Scientist: The target is a thioesterase domain-containing protein from Burkholderiaceae.
Its sequence: MSEFIEFPVRSPFIDALGMRLVRAEDGVSEVVLTLEPQHLNAWGVAHGGLTMSMLDVALSMAARSAANQSGVVTVEMNTSFMQPGRGELRAHARVMHQSSTMAFCEGEIRDASGAFVAKAIGTFKHVRKLAVGRAIVEQQEQ
The starting nanobody, numbered straight along the chain shown: DVQLQASGGGSVQAGGSLRLSCVASQNLDSFASVGWYRQVPGSQRERVALIAANRIYYAGSVEGRFTISRDNAKNSIYLQMNNLKPEDSAVYYCRALDIEAYWGQGTQVTVSS

In silico complex, binder last:
Amino acid sequence: MSEFIEFPVRSPFIDALGMRLVRAEDGVSEVVLTLEPQHLNAWGVAHGGLTMSMLDVALSMAARSAANQSGVVTVEMNTSFMQPGRGELRAHARVMHQSSTMAFCEGEIRDASGAFVAKAIGTFKHVRKLAVGRAIVEQQEQ
Amino acid sequence: DVQLQASGGGSVQAGGSLRLSCVASQNLDSFASVGWYRQVPGSQRERVALIAANRIYYAGSVEGRFTISRDNAKNSIYLQMNNLKPEDSAVYYCRALDIEAYWGQGTQVTVSS
């Protein structure tokens, strides 16, 4: 069986970066990304922005997965970068606490050797629809 | 290794009650979530009830009738099932999740009309 599953929502950003979803259920998520040249910084290792994007997706998926798969938006995220990212990176995230409208999550990235690449904590808000100017929009689900 | 031991299943008439128990081999706070799933032959397991961090979630089909709870001192997770219906008949599995998923062995619930 394939290790990977479909993301519950379509995101051109996630698709462009090549992230793959392993798990998003019951307040836990796991996301995998194999680094390619376009993901690297000037030092030849994972760009900090790529690393933050992986964590944002992983924490968001964990927050989404505990509820009835409602969409989330990022309110804040704090990231610590510990070691250079190389090769295959794997993010694990979990929900730490929730209110009716908010989820507080933590997550980390490790490489294939188990090295601790980065960690984040973040706050996410559950939304069914998002106001964009005067319009209200919905996530593109899959 | 984490071990989960489920018990409390049985046969009851419609309208009856059962209480399922699940004992974990380690402290429940070590898991991101704990919950109950059920499965009828030929179908995928469906989530019935979940405790994720400090919040509880129920499947719509059981809301108001089932209550999940936990007792950290006993490393135990419970499912109180009231007003049971024939469509609740299934094998019920407890589950604990951190990075890995751990499943109990399942306990049969049979509700006759």
Every structure and binding effect discussed here is a computed prediction, and nothing has been measured. The first candidate carries two mutations, A52H in CDR2 and R95H in CDR3. What happens?

Colleague: In the starting design, A52 makes a backbone hydrogen bond to the target's Q98. R95 forms salt bridges with the target's E25 and D26, though the like-charged R23 is close by. The double mutant falls far behind in the prediction, so the starting design remains the current lead. The model finds no reliable placement for it, so there are no new contacts to read. Weakening the positive charge beside two acids may contribute, but the pair can't be separated.

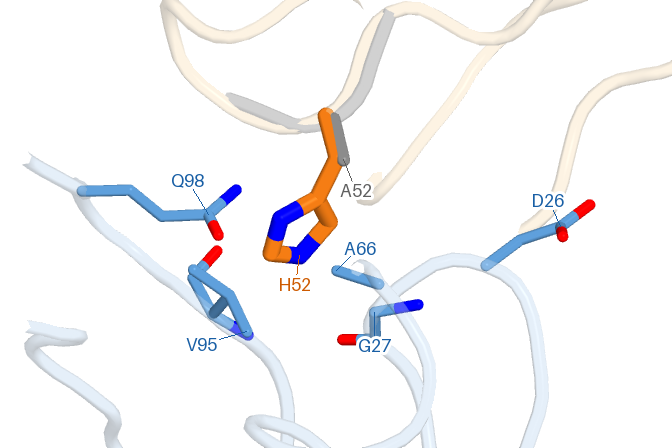
Close-up of A52H laid onto the earlier design's pose, with the old side chain in gray, the new one in orange and the target's D26, G27, A66, V95 and Q98 in blue. Dashes in these pictures mark polar contacts in a single prediction; only those that persist from model to model count as bonds in the text.

Scientist: Next, from the same parent: S30I in CDR1, R55K in CDR2 and I99W in CDR3. What do the old residues do?

Colleague: S30 only grazes the target's R94, R55 rests on Q98 and S99, and I99 packs against H92. Together, the three mutations come out ahead in the prediction, and all three carry forward into the current lead. W99 now covers the target's H92, A93 and R94, and its backbone hydrogen-bonds to R23. K55 keeps Q98, while I30 touches little more than S30 did. The larger aromatic surface of tryptophan is a likely contributor, though no variant isolates it.

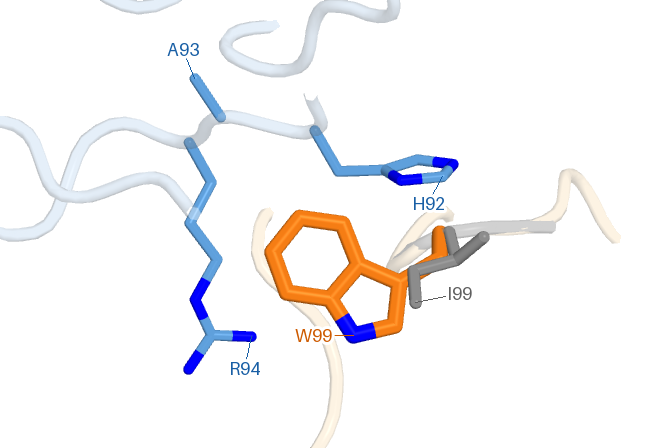
Close-up of I99W with the target's H92, A93 and R94.

Scientist: Now a single mutation in CDR2, N54G. What is at stake there?

Colleague: N54 packs on the target's H97, and its side chain hydrogen-bonds to the backbone of Q98. N54G is predicted to destabilize the complex strongly, so the current lead stays. No dependable pose emerges. Glycine has no side chain with which to make that hydrogen bond, which probably explains much of the loss.

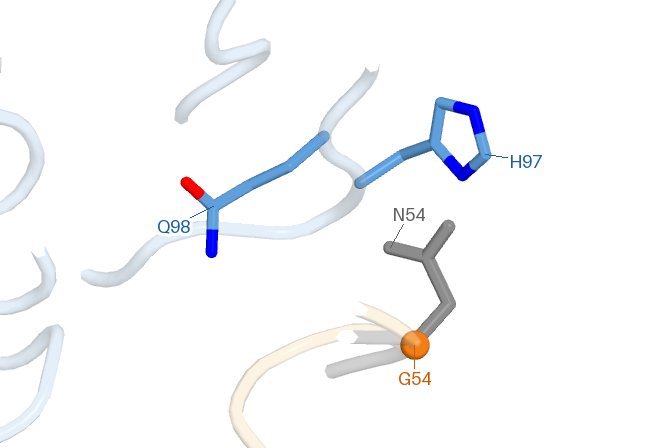
Close-up of N54G with the target's H97 and Q98.

Scientist: Two CDR3 mutations together, then: R95M and L97T.

Colleague: R95 still has its salt bridges to E25 and D26, and L97 lies against the target's R23, E25, D26 and V28. The candidate is computed to be neither favorable nor unfavorable, about level with the current lead, and isn't carried forward. M95 now packs on D26, while T97 hydrogen-bonds to R23 and keeps V28. The polar contact at 97 may offset the salt bridges lost at 95.

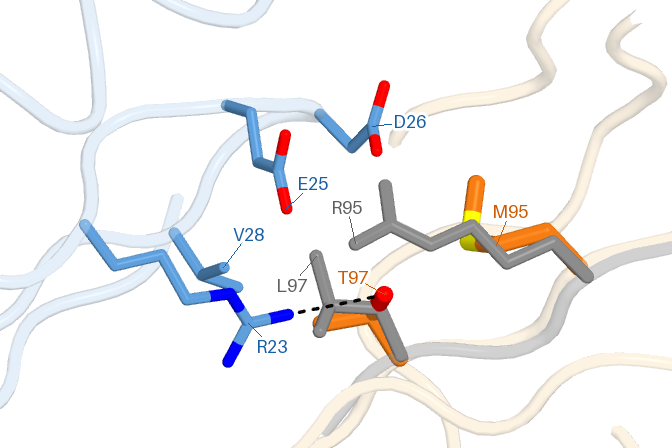
Close-up of R95M and L97T with the target's R23, E25, D26 and V28.

Scientist: What about A32Y in CDR1 with L50H and A52Q in CDR2?

Colleague: A32 packs on the target's R94, L50 sits against D26, and A52 offers its backbone hydrogen bond to Q98. This trio is predicted to diminish binding severely, and the current lead is unchanged. The modelled complex is too uncertain to show replacement contacts. Both alanines give way to much larger side chains, so crowding is possible, but nothing here singles out one mutation.

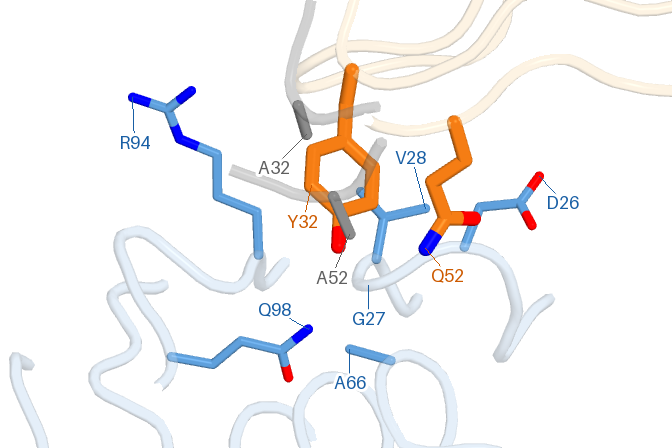
Close-up of A32Y and A52Q with the target's D26, G27, V28, A66, R94 and Q98.

Scientist: The next candidate has subtler swaps: Y57F in CDR2, plus D98E and E100D in CDR3.

Colleague: Y57 packs on the target's A66 and A67 and hydrogen-bonds to Q98. D98 and E100 make only faint contact, with V28 and R23 respectively. Even so, the set is computed to be strongly unfavorable, and the current lead holds. Again there is no trustworthy pose. Phenylalanine lacks the hydroxyl that tyrosine can use for hydrogen bonding, a plausible part of the cause, but the acid swaps came along too.

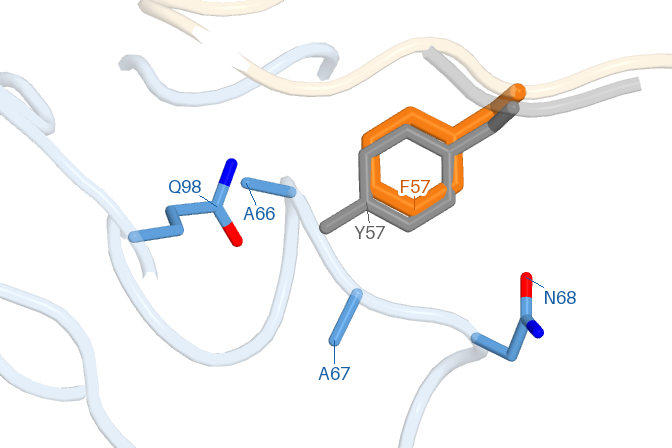
Close-up of Y57F with the target's A66, A67, N68 and Q98.

Scientist: And S33G in CDR1 together with N54R in CDR2?

Colleague: The side chain of S33 hydrogen-bonds to the backbone of the target's D26, and N54 does the same with Q98 while packing on H97. The pair lands far behind the current lead in the prediction and is dropped. The model can't place the binder with confidence. Glycine removes one side-chain hydrogen bond outright, but the contribution of the bulky, charged arginine can't be told apart from that.

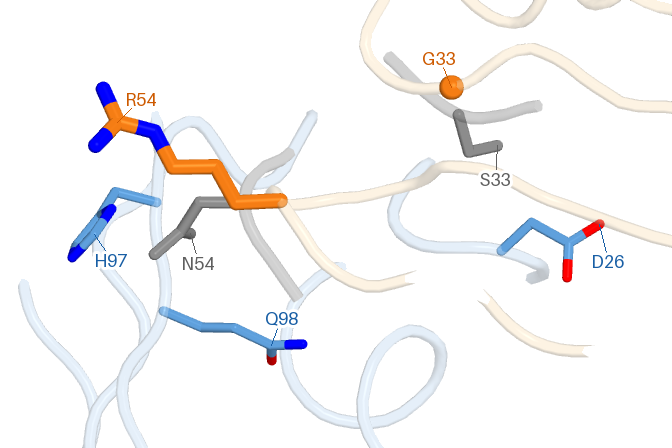
Close-up of S33G and N54R with the target's D26, H97 and Q98.

Scientist: Then S33H, A52I and R95Y, spread over all three CDRs.

Colleague: At stake are S33's hydrogen bond to D26, A52's backbone bond to Q98, and R95's salt bridges with E25 and D26. The combination is predicted to destabilize the complex by a wide margin, leaving the current lead in place. Its new contacts can't be read with any certainty. Tyrosine can't replace arginine's positive charge near those acids, yet any of the three mutations could be responsible.

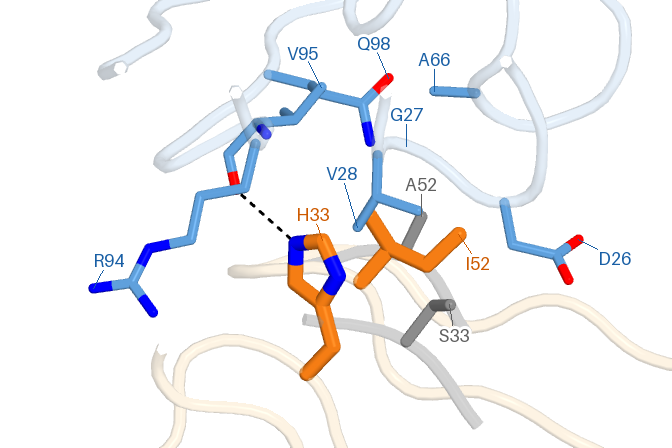
Close-up of S33H and A52I with the target's D26, G27, V28, A66, R94, V95 and Q98.

Scientist: A single mutation in CDR3: L97N.

Colleague: L97 lies across the target's R23, E25, D26 and V28, a mostly charged patch. L97N is predicted to boost binding, and it joins the current lead. N97 hydrogen-bonds to D26 and still packs on V28, while the binder's Y37 now packs on D26 as well. A polar side chain probably suits these charged neighbors better than leucine does.

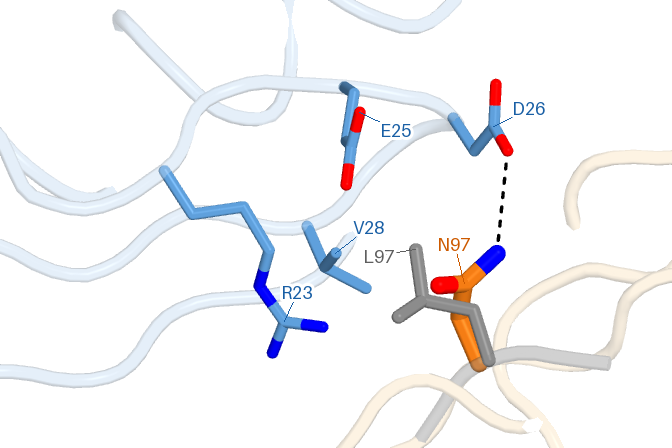
Close-up of L97N with the target's R23, E25, D26 and V28.

Scientist: With N97 in place, consider three CDR2 mutations: L50S, K55P and Y57F.

Colleague: L50 packs on D26. K55 rests on Q98 and its side chain hydrogen-bonds to the backbone of the target's S99. Y57 covers A66 and A67 and bonds to Q98. Changing all three is computed to be highly unfavorable, so the current lead stands. No settled pose is available. The replacements strip away greasy surface, a positive charge and a hydroxyl, and their separate costs remain unknown.

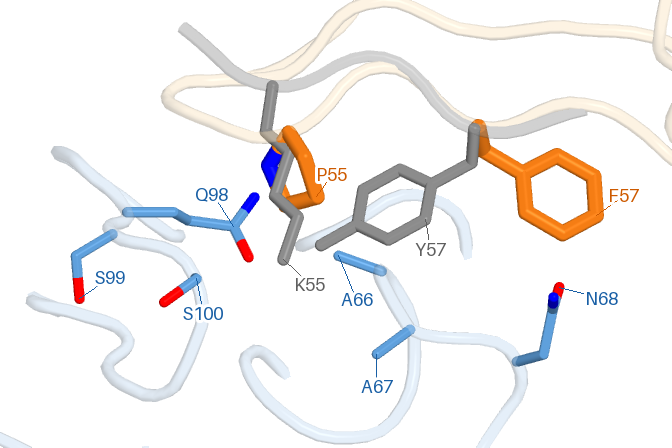
Close-up of K55P and Y57F laid onto the earlier design's pose, with the target's A66, A67, N68, Q98, S99 and S100.

Scientist: A53L, alone, in CDR2?

Colleague: A53 is a small residue packed on the target's M96. A53L trails the current lead by a large margin in the prediction and isn't kept. The modelled interface is no longer reliable. Leucine is bulkier, and the likeliest reading is that this spot has little room for it.

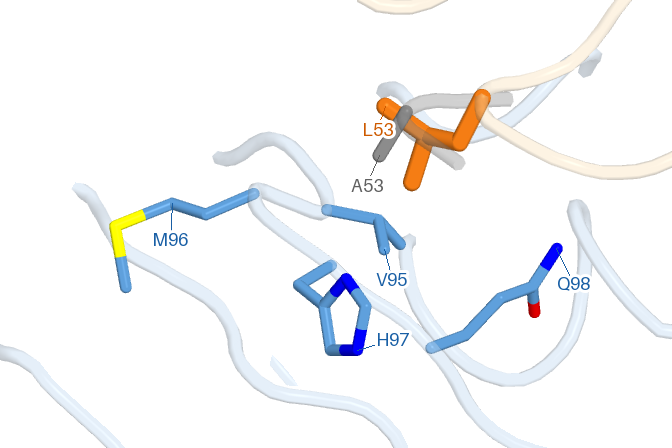
Close-up of A53L with the target's V95, M96, H97 and Q98.

Scientist: Now N54D in CDR2 with R95P and E100I in CDR3.

Colleague: N54 holds H97 and the backbone of Q98, R95 holds E25 and D26, and E100 just brushes R23. The candidate is predicted to diminish binding, plainly though less drastically than many others, and the current lead stays. D54 only skims H97, and neither P95 nor I100 keeps a steady contact. N97 also loses its hydrogen bond to D26. Proline can't form arginine's salt bridges, which may be one cost among several.

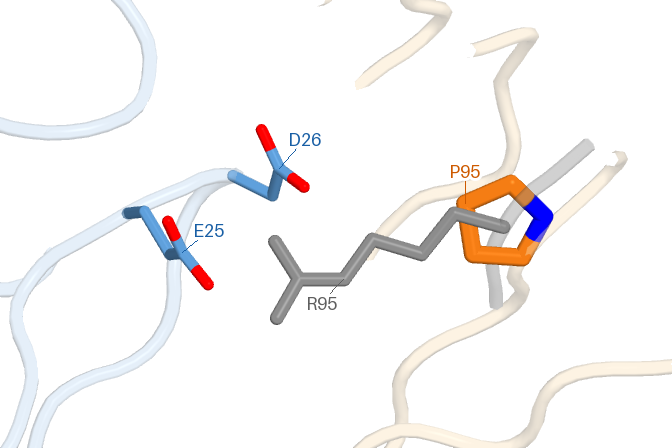
Close-up of R95P with the target's E25 and D26.

Scientist: How about L50K and N54T in CDR2, with W99Y in CDR3?

Colleague: L50 packs on D26, N54 bonds to the backbone of Q98, and W99 spreads over H92, A93 and R94. The trio is predicted to destabilize the complex greatly; nothing carries forward. The pose is too unsure to interpret. Tyrosine offers less aromatic surface than tryptophan, but the other two changes could matter as much.

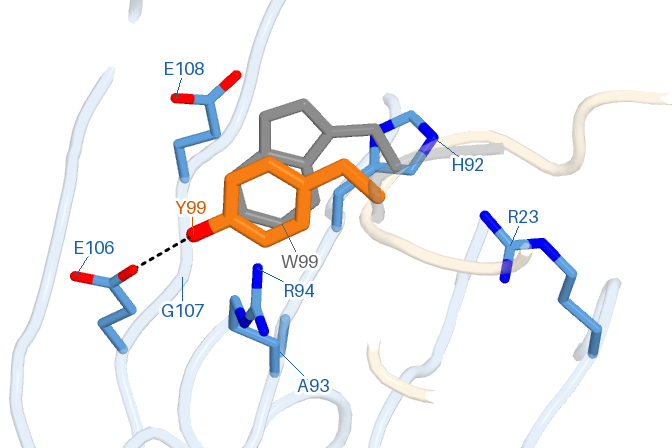
Close-up of W99Y with the target's R23, H92, A93, R94, E106, G107 and E108.

Scientist: Next, A52I in CDR2 and E100P in CDR3.

Colleague: A52 contributes its backbone hydrogen bond to Q98, and E100 barely reaches R23. This pair is computed to be favorable, and both mutations enter the current lead. I52 keeps the backbone bond and now packs on the target's D26 and A66, while P100 has no steady contact. The added hydrophobic surface at 52 is a reasonable explanation, though E100P may also play a part.

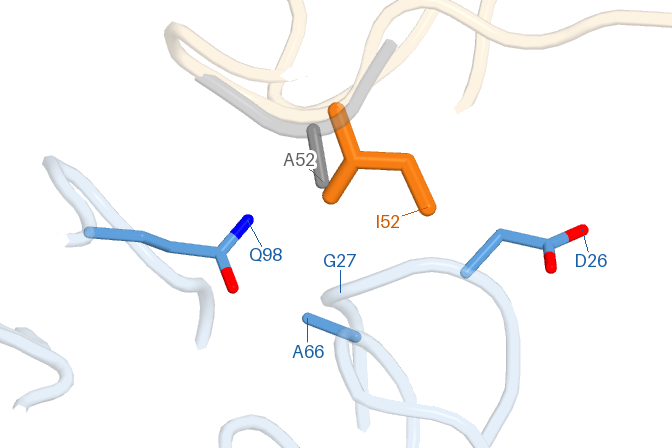
Close-up of A52I with the target's D26, G27, A66 and Q98.

Scientist: S33H again, this time by itself on the new parent?

Colleague: S33 still hydrogen-bonds through its side chain to the backbone of D26. Alone, S33H falls far behind the current lead in the prediction and is set aside. H33 gains packing on G27, R94 and V95 and a hydrogen bond to the backbone of V95, but the bond to D26 is gone, as is A32's packing on R94. The contacts don't fully explain so large a drop; losing the D26 bond is the simplest suspect.

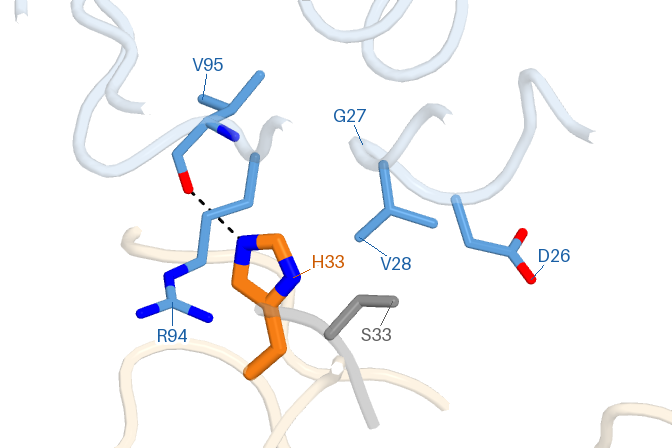
Close-up of S33H with the target's D26, G27, V28, R94 and V95.

Scientist: And S33N in CDR1 with N97G in CDR3?

Colleague: S33 bonds to the backbone of D26, while N97 bonds to R23 and the backbone of E25 and packs on V28. The double mutant is predicted to weaken the complex severely, so the current lead remains. N33 merely skims its neighbors, G97 holds nothing steadily, and R95 loses its salt bridge with E25. Glycine has no side chain to replace asparagine's contacts, though S33N may share the blame.

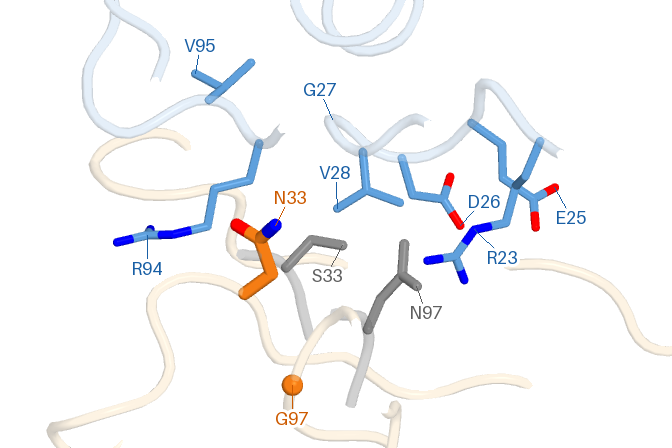
Close-up of S33N and N97G with the target's R23, E25, D26, G27, V28, R94 and V95.

Scientist: What of S33A in CDR1 with N54F in CDR2?

Colleague: Both old residues use their side chains to hydrogen-bond to the target's backbone, S33 at D26 and N54 at Q98. The pair is computed to be deeply unfavorable and isn't adopted. A33 and F54 make only light contact, although A53 picks up M96 and H97. Neither new side chain can form a hydrogen bond, which fits the loss without dividing it between them.

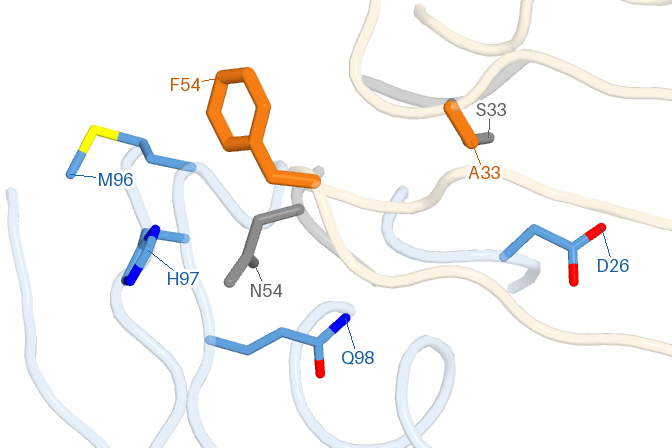
Close-up of S33A and N54F with the target's D26, M96, H97 and Q98.

Scientist: Which design finishes on top?

Colleague: The current lead from the A52I and E100P step. It carries S30I, A52I, R55K, L97N, I99W and E100P, and is predicted to bind far better than the starting design.
Final sequence: DVQLQASGGGSVQAGGSLRLSCVASQNLDIFASVGWYRQVPGSQRERVALIIANKIYYAGSVEGRFTISRDNAKNSIYLQMNNLKPEDSAVYYCRANDWPAYWGQGTQVTVSS

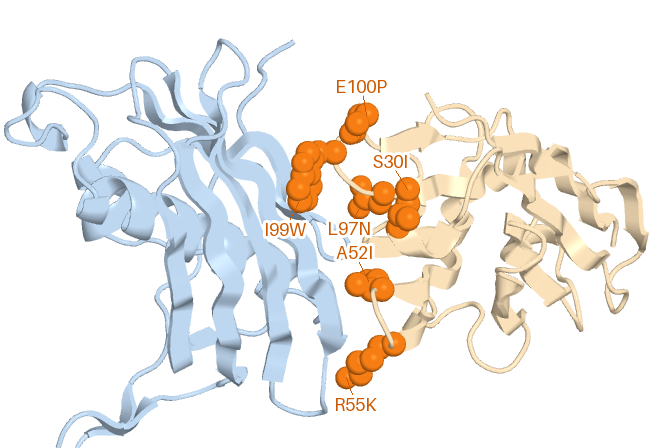
The whole final complex, with the target in pale blue, the binder in pale orange and the side chains that differ from the start as orange spheres.

Scientist: So what does this target want from a binder?

Colleague: The predictions favor small side chains that hydrogen-bond to the target's backbone at two CDR positions. At 33, serine reaches D26; histidine fails alone, and glycine, asparagine and alanine fail in company. At 54, asparagine reaches Q98; glycine fails alone, and every other replacement tried there falls behind in combination.

Position 53 should stay small, since leucine alone is costly. Position 52 seems to welcome isoleucine against D26 and A66, though that gain arrived with E100P. Nearby, Y57 and L50 look worth keeping, but they were only ever changed alongside other residues.

In CDR3, 97 favors a polar side chain among R23, E25 and V28: asparagine helps on its own, and glycine does badly alongside S33N. A broad aromatic at 99 appears to suit H92, A93 and R94. The acids E25 and D26 invite positive charge, which R47 and R95 supply, yet R95 may be negotiable, because R95M with L97T comes out level.

What to avoid, then, is bulk at 53, the loss of the hydrogen-bonding side chains at 33 and 54, and a bare glycine at 97.